Biochemist: The target is a CZB domain-containing protein from Acidithiobacillus caldus, and the binder is an antibody Fv, numbered sequentially along each chain.

Target: MANILEQASLPVPTLRAEDLPDHHHCAFGQWYDTLGQEQLGNRAEFRAIATPHQQLHIAGKQFLTALTQSDAQQQQSRNALKEAEGAVITALKQLREELQ

Starting design: VH: EVQLQESGPSLVKPSQTLSLTCSVTGDSNTKYEQSWIRKFPGNKLEYMGYITSSGRTYYHPSLKSRISITRDTSKNQYYLQLNSVTTEDTATYYCARDAAEYWGQGTSVTVSS VL: DIVLTQSPATLSVTPGDSVSLSCRASQSIASALHWYQQKSHESPRLLIKYASTLESGIPSRFSGSGSGTDFTLSINSVETEDFGMYFCQQNYHLPLTFGGGTKLEIK

A model of the two together, with the target as the first chain:
């Protein structure tokens, strides 16, 4: 996530939207779809992670696309990315609280 | 063995609030979520929402403005309120547990003038 | 919302036949798919969880397979008590959603 936001400060971005995995193919998603489901799939707090996690990946791709667009489009996409990141963090904190 | 039983009115007038109770027996585990699911005429099922053991709720986006799921842990009871009902809310309502592993018997609710 | 498309809508068979019911998801749900049976005047009953895990007490003639978007419920040698409705349900994305069902009926 921090690496994606740093792309805005580069004179030429080193990441493109097509270079990002979707939510099934990142490291977290690969765990989430396999061992995570096996161990935690029956927990509501675990299931609540999937949608914000997908939205985070969508927002990341949209932000990288916006780097070649207007300042207003970049700011809108940055806000969406930060919002999606916050939603994932909230969902993960809620799962952690239920496991303790 | 876990048993779930729904109770409430079978007939509700349009614009009123539908209120249902789910009574749960035969279980001492407090980590389960409780959910409400409804089946419309024509066999369409809709997952309405849930409440977790810690009291956190989730509601289907199409119902979010009208639905409330609450609980009384001392009575092991769970409640559904659906405000401003219309004839489209006519359905059989089920309470369920553990991602619908356990279902109640269901209660038929008709919304009609 | 994840759309689950079940096919066929109706499947007419003779007891003793083996059958397969299909459920297709509009996007990958990994293996987070459950199968339910609902007979007339009964509540739904969980048969298979997580695509392929047989629920305790369910006869071994039921089995499930698939992952990602394509899932199959198989019944080997259908018995008379198996007739009724079959639903798939995805447990990966909120809101949780159900398929439209397959009616298994006697020929």
């Amino acid at each position: 996530m921090a690496n994606i936001l740093e792309q805005a400060s580069l004179p030429v971005p080193t990441l493109r939207a097509e270079d990002l995995p979707d939510h099934h193919h990142c490291a977290f998603g690969q765990w989430y779809d396999t061992l995570g489901q096996e161990q935690l799939g029956n927990r509501a707090e675990f299931r609540a992670i999937a949608t914000p996690h997908q939205q985070l990946h969508i927002a990341g791709k949209q932000f990288l696309t916006a780097l070649t667009q207007s300042d207003a489009q970049q700011q809108q996409s940055r806000n969406a990315l930060k919002e999606a990141e916050g939603a994932v963090i909230t969902a993960l904190k809620q799962l952690r609280e239920e496991l303790q | 063995e876990v048993q779930l039983q729904e109770s409430g009115p079978s007939l509700v007038k349009p614009s009123q609030t539908l209120s249902l109770t789910c009574s749960v027996t035969g279980d001492s585990n407090t980590k389960y979520e409780q959910s409400w699911i409804r089946k419309f005429p024509g066999n369409k099922l809709e997952y309405m929402g849930y409440i977790t053991s810690s009291g956190r709720t989730y509601y289907h986006p199409s119902l979010k403005s009208r639905i409330s799921i609450t609980r009384d842990t001392s009575k092991n009871q769970y409640y559904l309120q659906l405000n401003s009902v219309t004839t489209e809310d006519t359905a059989t309502y089920y309470c369920a547990r553990d991602a619908a592993e356990y279902w109640g018997q269901g209660t038929s609710v008709t919304v009609s003038s | 919302d994840i759309v689950l498309t079940q096919s066929p809508a109706t499947l007419s068979v003779t007891p003793g036949d083996s059958v397969s019911l299909s459920c297709r998801a509009s996007q990958s749900i990994a293996s987070a798919l459950h199968w339910y049976q609902q007979k007339s005047h009964e509540s739904p009953r969980l048969l298979i969880k997580y695509a392929s895990t047989l629920e305790s007490g369910i006869p071994s003639r039921f089995s499930g397979s698939g992952s990602g978007t394509d899932f199959t419920l198989s019944i080997n040698s259908v018995e008379t008590e198996d007739f009724g409705m079959y639903f798939c349900q995805q447990n990966y994305h909120l809101p949780l959603t159900f398929g439209g069902g397959t009616k298994l009926e006697i020929k």

How does the antibody sit?

Structural biologist: Mostly against helices. In the heavy chain, Glu33 forms a salt bridge with target Arg47, and Arg56 pairs with target Glu97 and Glu98. In light CDR3, Tyr92 lies against target His24, Tyr32, Asp33 and Ala50, hydrogen bonding to the histidine and aspartate. All structures and binding changes here are predictions, not measurements.

Biochemist: What does heavy T52L do?

Structural biologist: It gives a predicted gain and becomes the current lead. In CDR2, threonine only grazes target Ala44 and Glu45, while leucine rests against both, probably because its longer, nonpolar side chain fills the gap. Heavy Ser54 loses its hydrogen bond to target Glu98, but heavy Lys31 bonds to that residue's backbone, and heavy Arg56 adds a salt bridge to target Glu45.

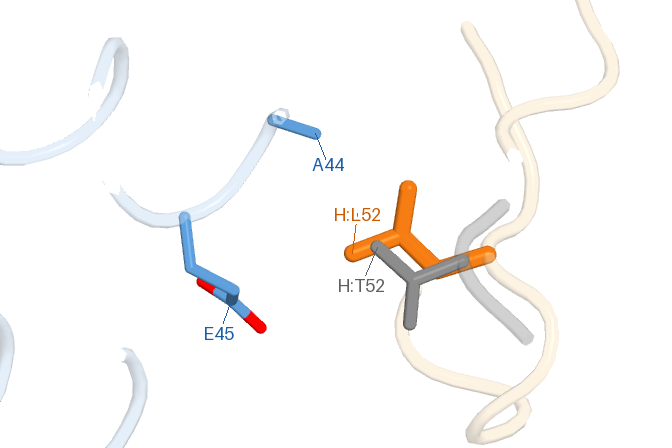
Heavy T52L beside target Ala44 and Glu45, with the old side chain gray, the new one orange and target residues blue. These views use one predicted model apiece and draw its polar contacts as dashes; the text counts only contacts that most of the models share.

Biochemist: And light S31H + Y50Q?

Structural biologist: Predicted binding is essentially unchanged, so the current lead stays. Light Tyr50, in CDR2, hydrogen bonds to the backbone of target Gly41 and Asn42; glutamine gives that up and just brushes target Gln37. Light His31 skims target Asp33, where serine has no steady contact. Either the tyrosine's bonds matter little or the histidine compensates.

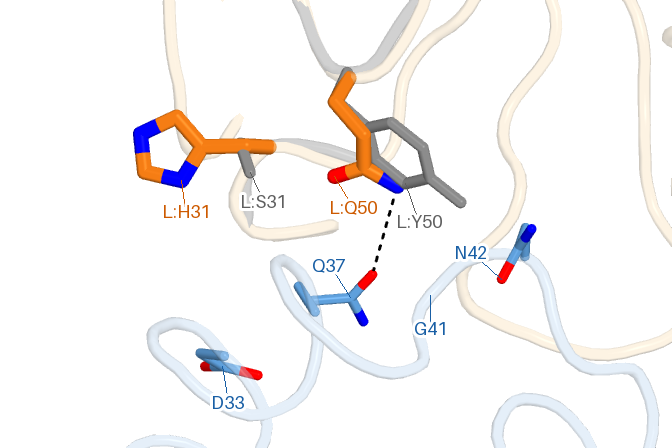
Light S31H + Y50Q near target Asp33, Gln37, Gly41 and Asn42.

Biochemist: What about light N91Q + H93G, in CDR3?

Structural biologist: That variant is predicted to bind worse. Light Gln91 keeps asparagine's hydrogen bond to the target Gly41 backbone but loses the one to target Arg47. Glycine gives up light His93's bond to target Thr51 and most of its contact with Ala50 and Gln54. The light Leu94 backbone picks up Thr51, but light Gln27 lets go of Gln54. Either substitution could be responsible.

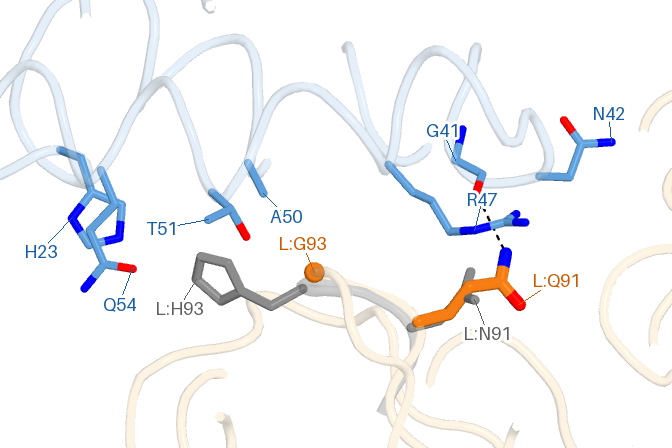
Light N91Q + H93G with target Gly41, Arg47, Ala50, Thr51 and Gln54.

Biochemist: How does light Y50L + L96W fare?

Structural biologist: It is expected to be a much weaker binder, with no reliable placement on the target. Leucine cannot make light Tyr50's hydrogen bonds, though the earlier glutamine variant manages without them. That casts some suspicion on the bulky tryptophan, which replaces a CDR3 leucine at the edge of target Arg47.

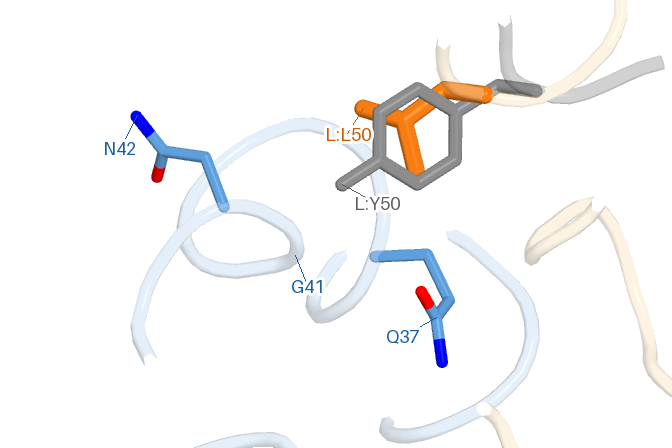
Light Y50L near target Gln37, Gly41 and Asn42.

Biochemist: What happens with light Y92T?

Structural biologist: A large predicted loss, and the complex becomes too uncertain to read. Threonine keeps a hydroxyl, but is probably too short to reach target His24 and Asp33 or cover Tyr32 and Ala50 as the ring does.

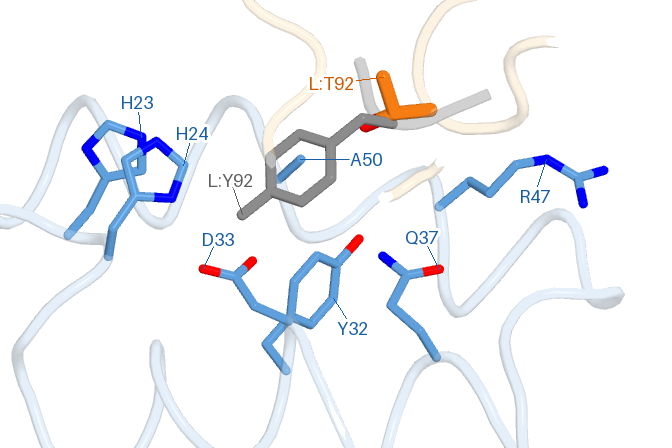
Light Y92T among target His24, Tyr32, Asp33 and Ala50.

Biochemist: And light Y92R + L94F?

Structural biologist: This pair is predicted to bind far worse, with no dependable arrangement. It removes light Tyr92's network and enlarges light Leu94, which sits against target Ala48. I cannot separate the phenylalanine's effect from the arginine's.

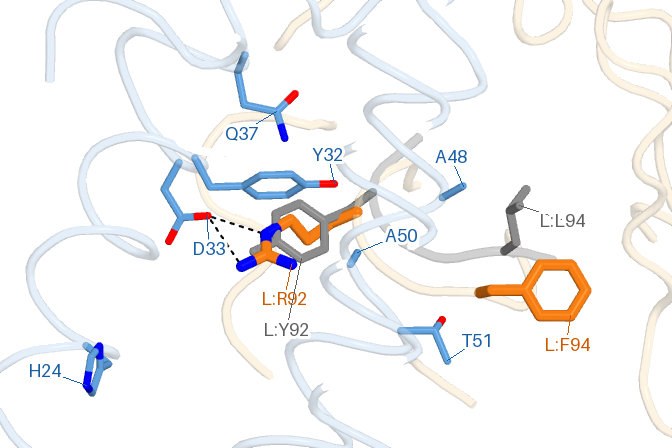
Light Y92R + L94F near target His24, Tyr32, Asp33 and Ala48.

Biochemist: What does light L96F do?

Structural biologist: It brings a large predicted loss, leaving the binding geometry unresolved. Light Leu96's faint contact with target Arg47 hardly explains that. Since the tryptophan variant also fares badly, I infer little room for an aromatic ring here, perhaps because this position usually lies where the heavy and light chains meet.

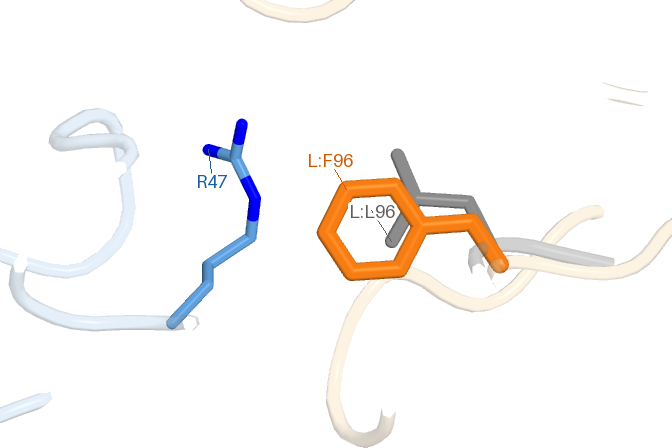
Light L96F beside target Arg47, with the variant laid onto the earlier design's pose.

Biochemist: How about heavy L52R + light N91E?

Structural biologist: Expect a much weaker binder, with no clear docking. The charges look complementary, with arginine near target Glu45 and glutamate near target Arg47. But heavy Leu52's nonpolar contact goes, as does light Asn91's amide, which can donate a hydrogen bond to the target Gly41 backbone. Burying either charge may cost more than pairing it repays.

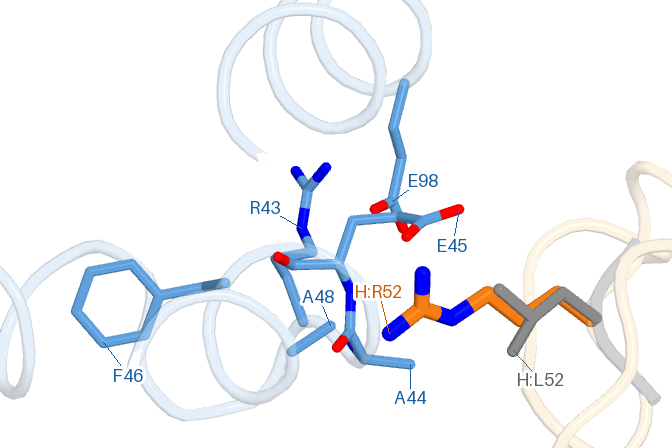
Heavy L52R near target Ala44 and Glu45, overlaid on the earlier design's pose.

Biochemist: And light Y92H?

Structural biologist: It is predicted to bind far worse, without a trustworthy pose. Histidine is aromatic and can hydrogen bond, but it is shorter than tyrosine and presumably cannot span the same site between target His24 and Asp33.

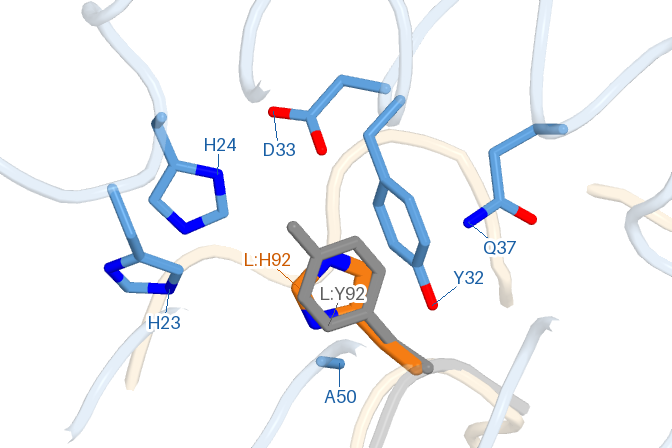
Light Y92H near target His24, Tyr32 and Asp33, superimposed on the earlier design's pose.

Biochemist: What comes of heavy K31H + L52K?

Structural biologist: A large predicted loss, with the antibody's position uncertain. Histidine may miss the bond that heavy Lys31, in CDR1, makes to the target Glu98 backbone, while the new lysine puts a charge beside target Ala44. Both variants with a positive charge at heavy 52 do poorly, although each carries another substitution.

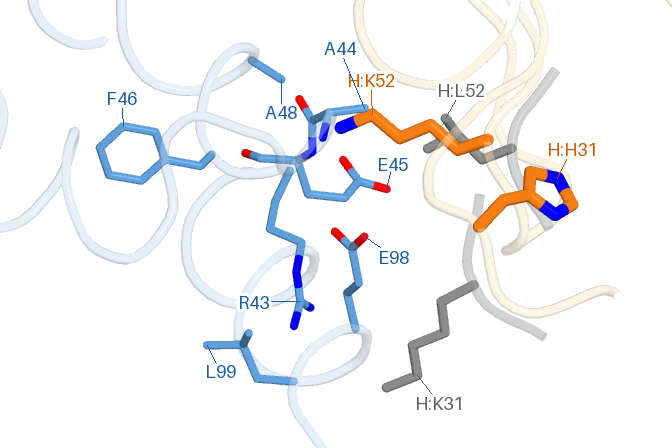
Heavy K31H + L52K near target Ala44, Glu45 and Glu98, placed on the earlier design's pose.

Biochemist: What about light S28E + N91F?

Structural biologist: That is expected to be a far weaker binder, and no convincing complex emerges. Light Ser28, in CDR1, nestles against target His24 with a backbone hydrogen bond, a fit that glutamate might crowd. Phenylalanine cannot reproduce light Asn91's hydrogen bonds to target Gly41 and Arg47. Either could account for it.

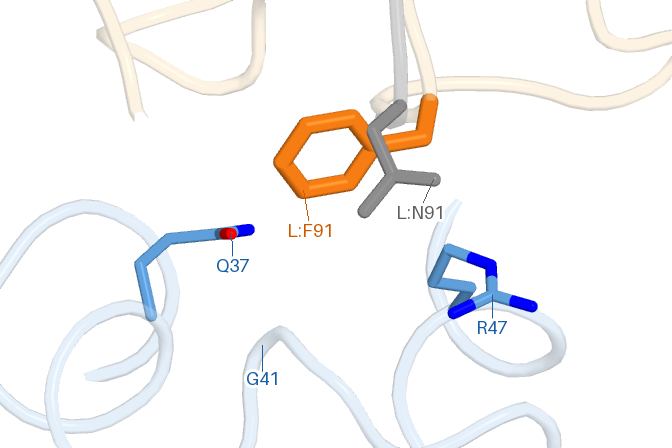
Light N91F near target Gln37, Gly41 and Arg47, overlaid on the earlier design's pose.

Biochemist: And light H93F?

Structural biologist: There is no appreciable predicted change, and the current lead stays. Phenylalanine lies against target His23, Ala50, Thr51 and Gln54, but lacks histidine's hydrogen bond to Thr51. Heavy Arg56 also loses its salt bridge to target Glu45. The broader packing may simply offset those losses.

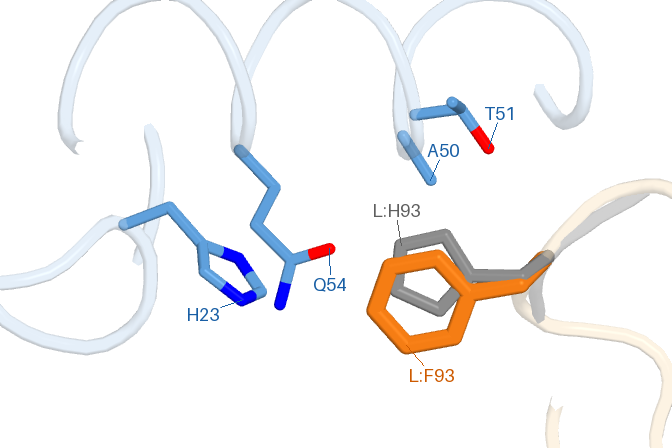
Light H93F with target His23, Ala50, Thr51 and Gln54.

Biochemist: How does light Y92G fare?

Structural biologist: The predicted loss is large, and the pose is undetermined. Glycine removes the whole side chain, presumably leaving a hollow against target Tyr32 and Ala50 and loosening the loop.

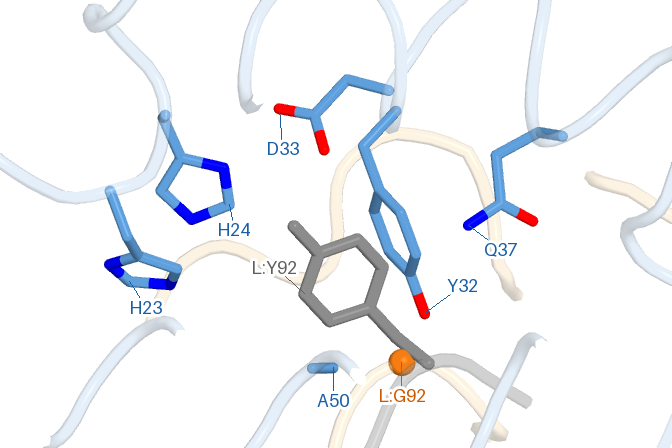
Light Y92G near target His24, Tyr32, Asp33 and Ala50, laid onto the earlier design's pose.

Biochemist: What about light Y92R alone?

Structural biologist: It is predicted to bind far worse, again with no reliable fit, so the earlier pair's loss need not involve light L94F. Arginine could in principle pair with target Asp33, but its flexible chain seems a poor replacement for a flat ring with a well-placed hydroxyl.

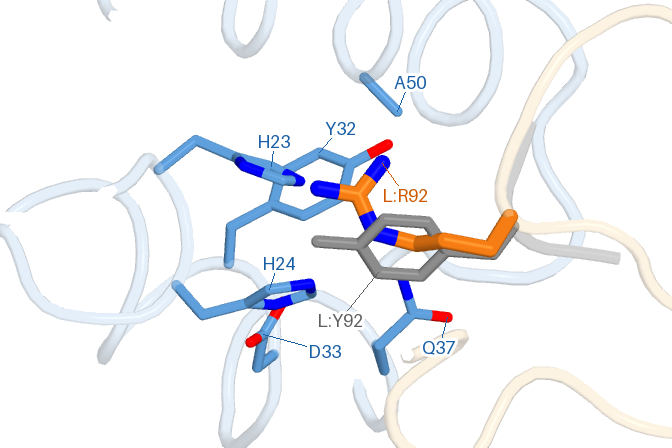
Light Y92R near target His24, Tyr32 and Asp33, superimposed on the earlier design's pose.

Biochemist: And heavy N29D + light H93Y?

Structural biologist: This variant is expected to be a stronger binder and becomes the current lead. Light Tyr93 keeps the contact with target Ala50 and trades those with Thr51 and Gln54 for a hydrogen bond to target His23. Phenylalanine cannot make that bond, so the hydroxyl plausibly helps. Heavy position 29, in CDR1, has no steady target contact before or after, but an indirect contribution remains possible.

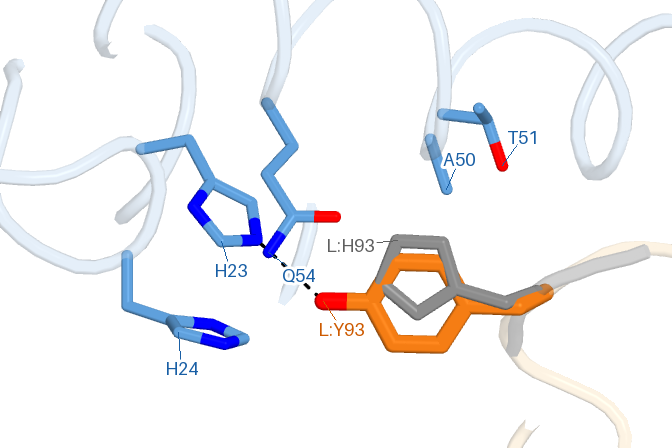
Light H93Y with target His23, Ala50, Thr51 and Gln54.

Biochemist: Which design is best overall?

Structural biologist: That one, carrying heavy N29D + T52L and light H93Y. It is predicted to bind far better than the starting design, with moderate confidence in the interface.

Final design: VH: EVQLQESGPSLVKPSQTLSLTCSVTGDSDTKYEQSWIRKFPGNKLEYMGYILSSGRTYYHPSLKSRISITRDTSKNQYYLQLNSVTTEDTATYYCARDAAEYWGQGTSVTVSS VL: DIVLTQSPATLSVTPGDSVSLSCRASQSIASALHWYQQKSHESPRLLIKYASTLESGIPSRFSGSGSGTDFTLSINSVETEDFGMYFCQQNYYLPLTFGGGTKLEIK

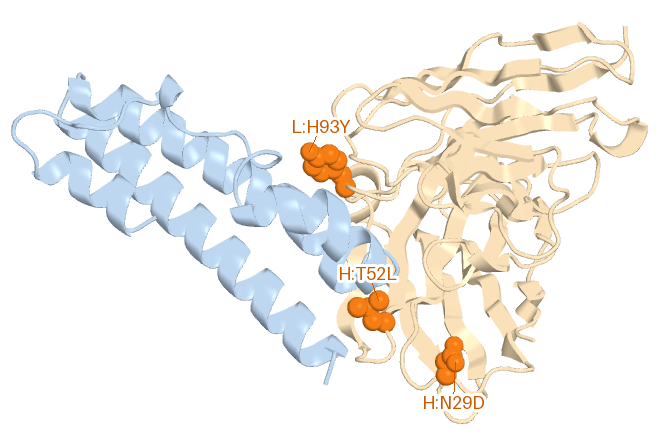
The whole final complex, with the target pale blue, the binder pale orange and side chains that differ from the start as orange spheres.

Biochemist: So what does this target want?

Structural biologist: The predictions favor tyrosine at light 92, bonding to target His24 and Asp33, and leucine at heavy 52, against target Ala44 and Glu45. Less directly, they favor tyrosine at light 93, reaching target His23, and asparagine at light 91, bridging target Gly41 and Arg47. Heavy Glu33 and Arg56 supply complementary charges, though neither is varied.

Above all, they argue against replacing light Tyr92 or putting an aromatic ring at light 96. On evidence from paired substitutions only, they also discourage a positive charge at heavy 52, glycine at light 93 and larger residues at light 91.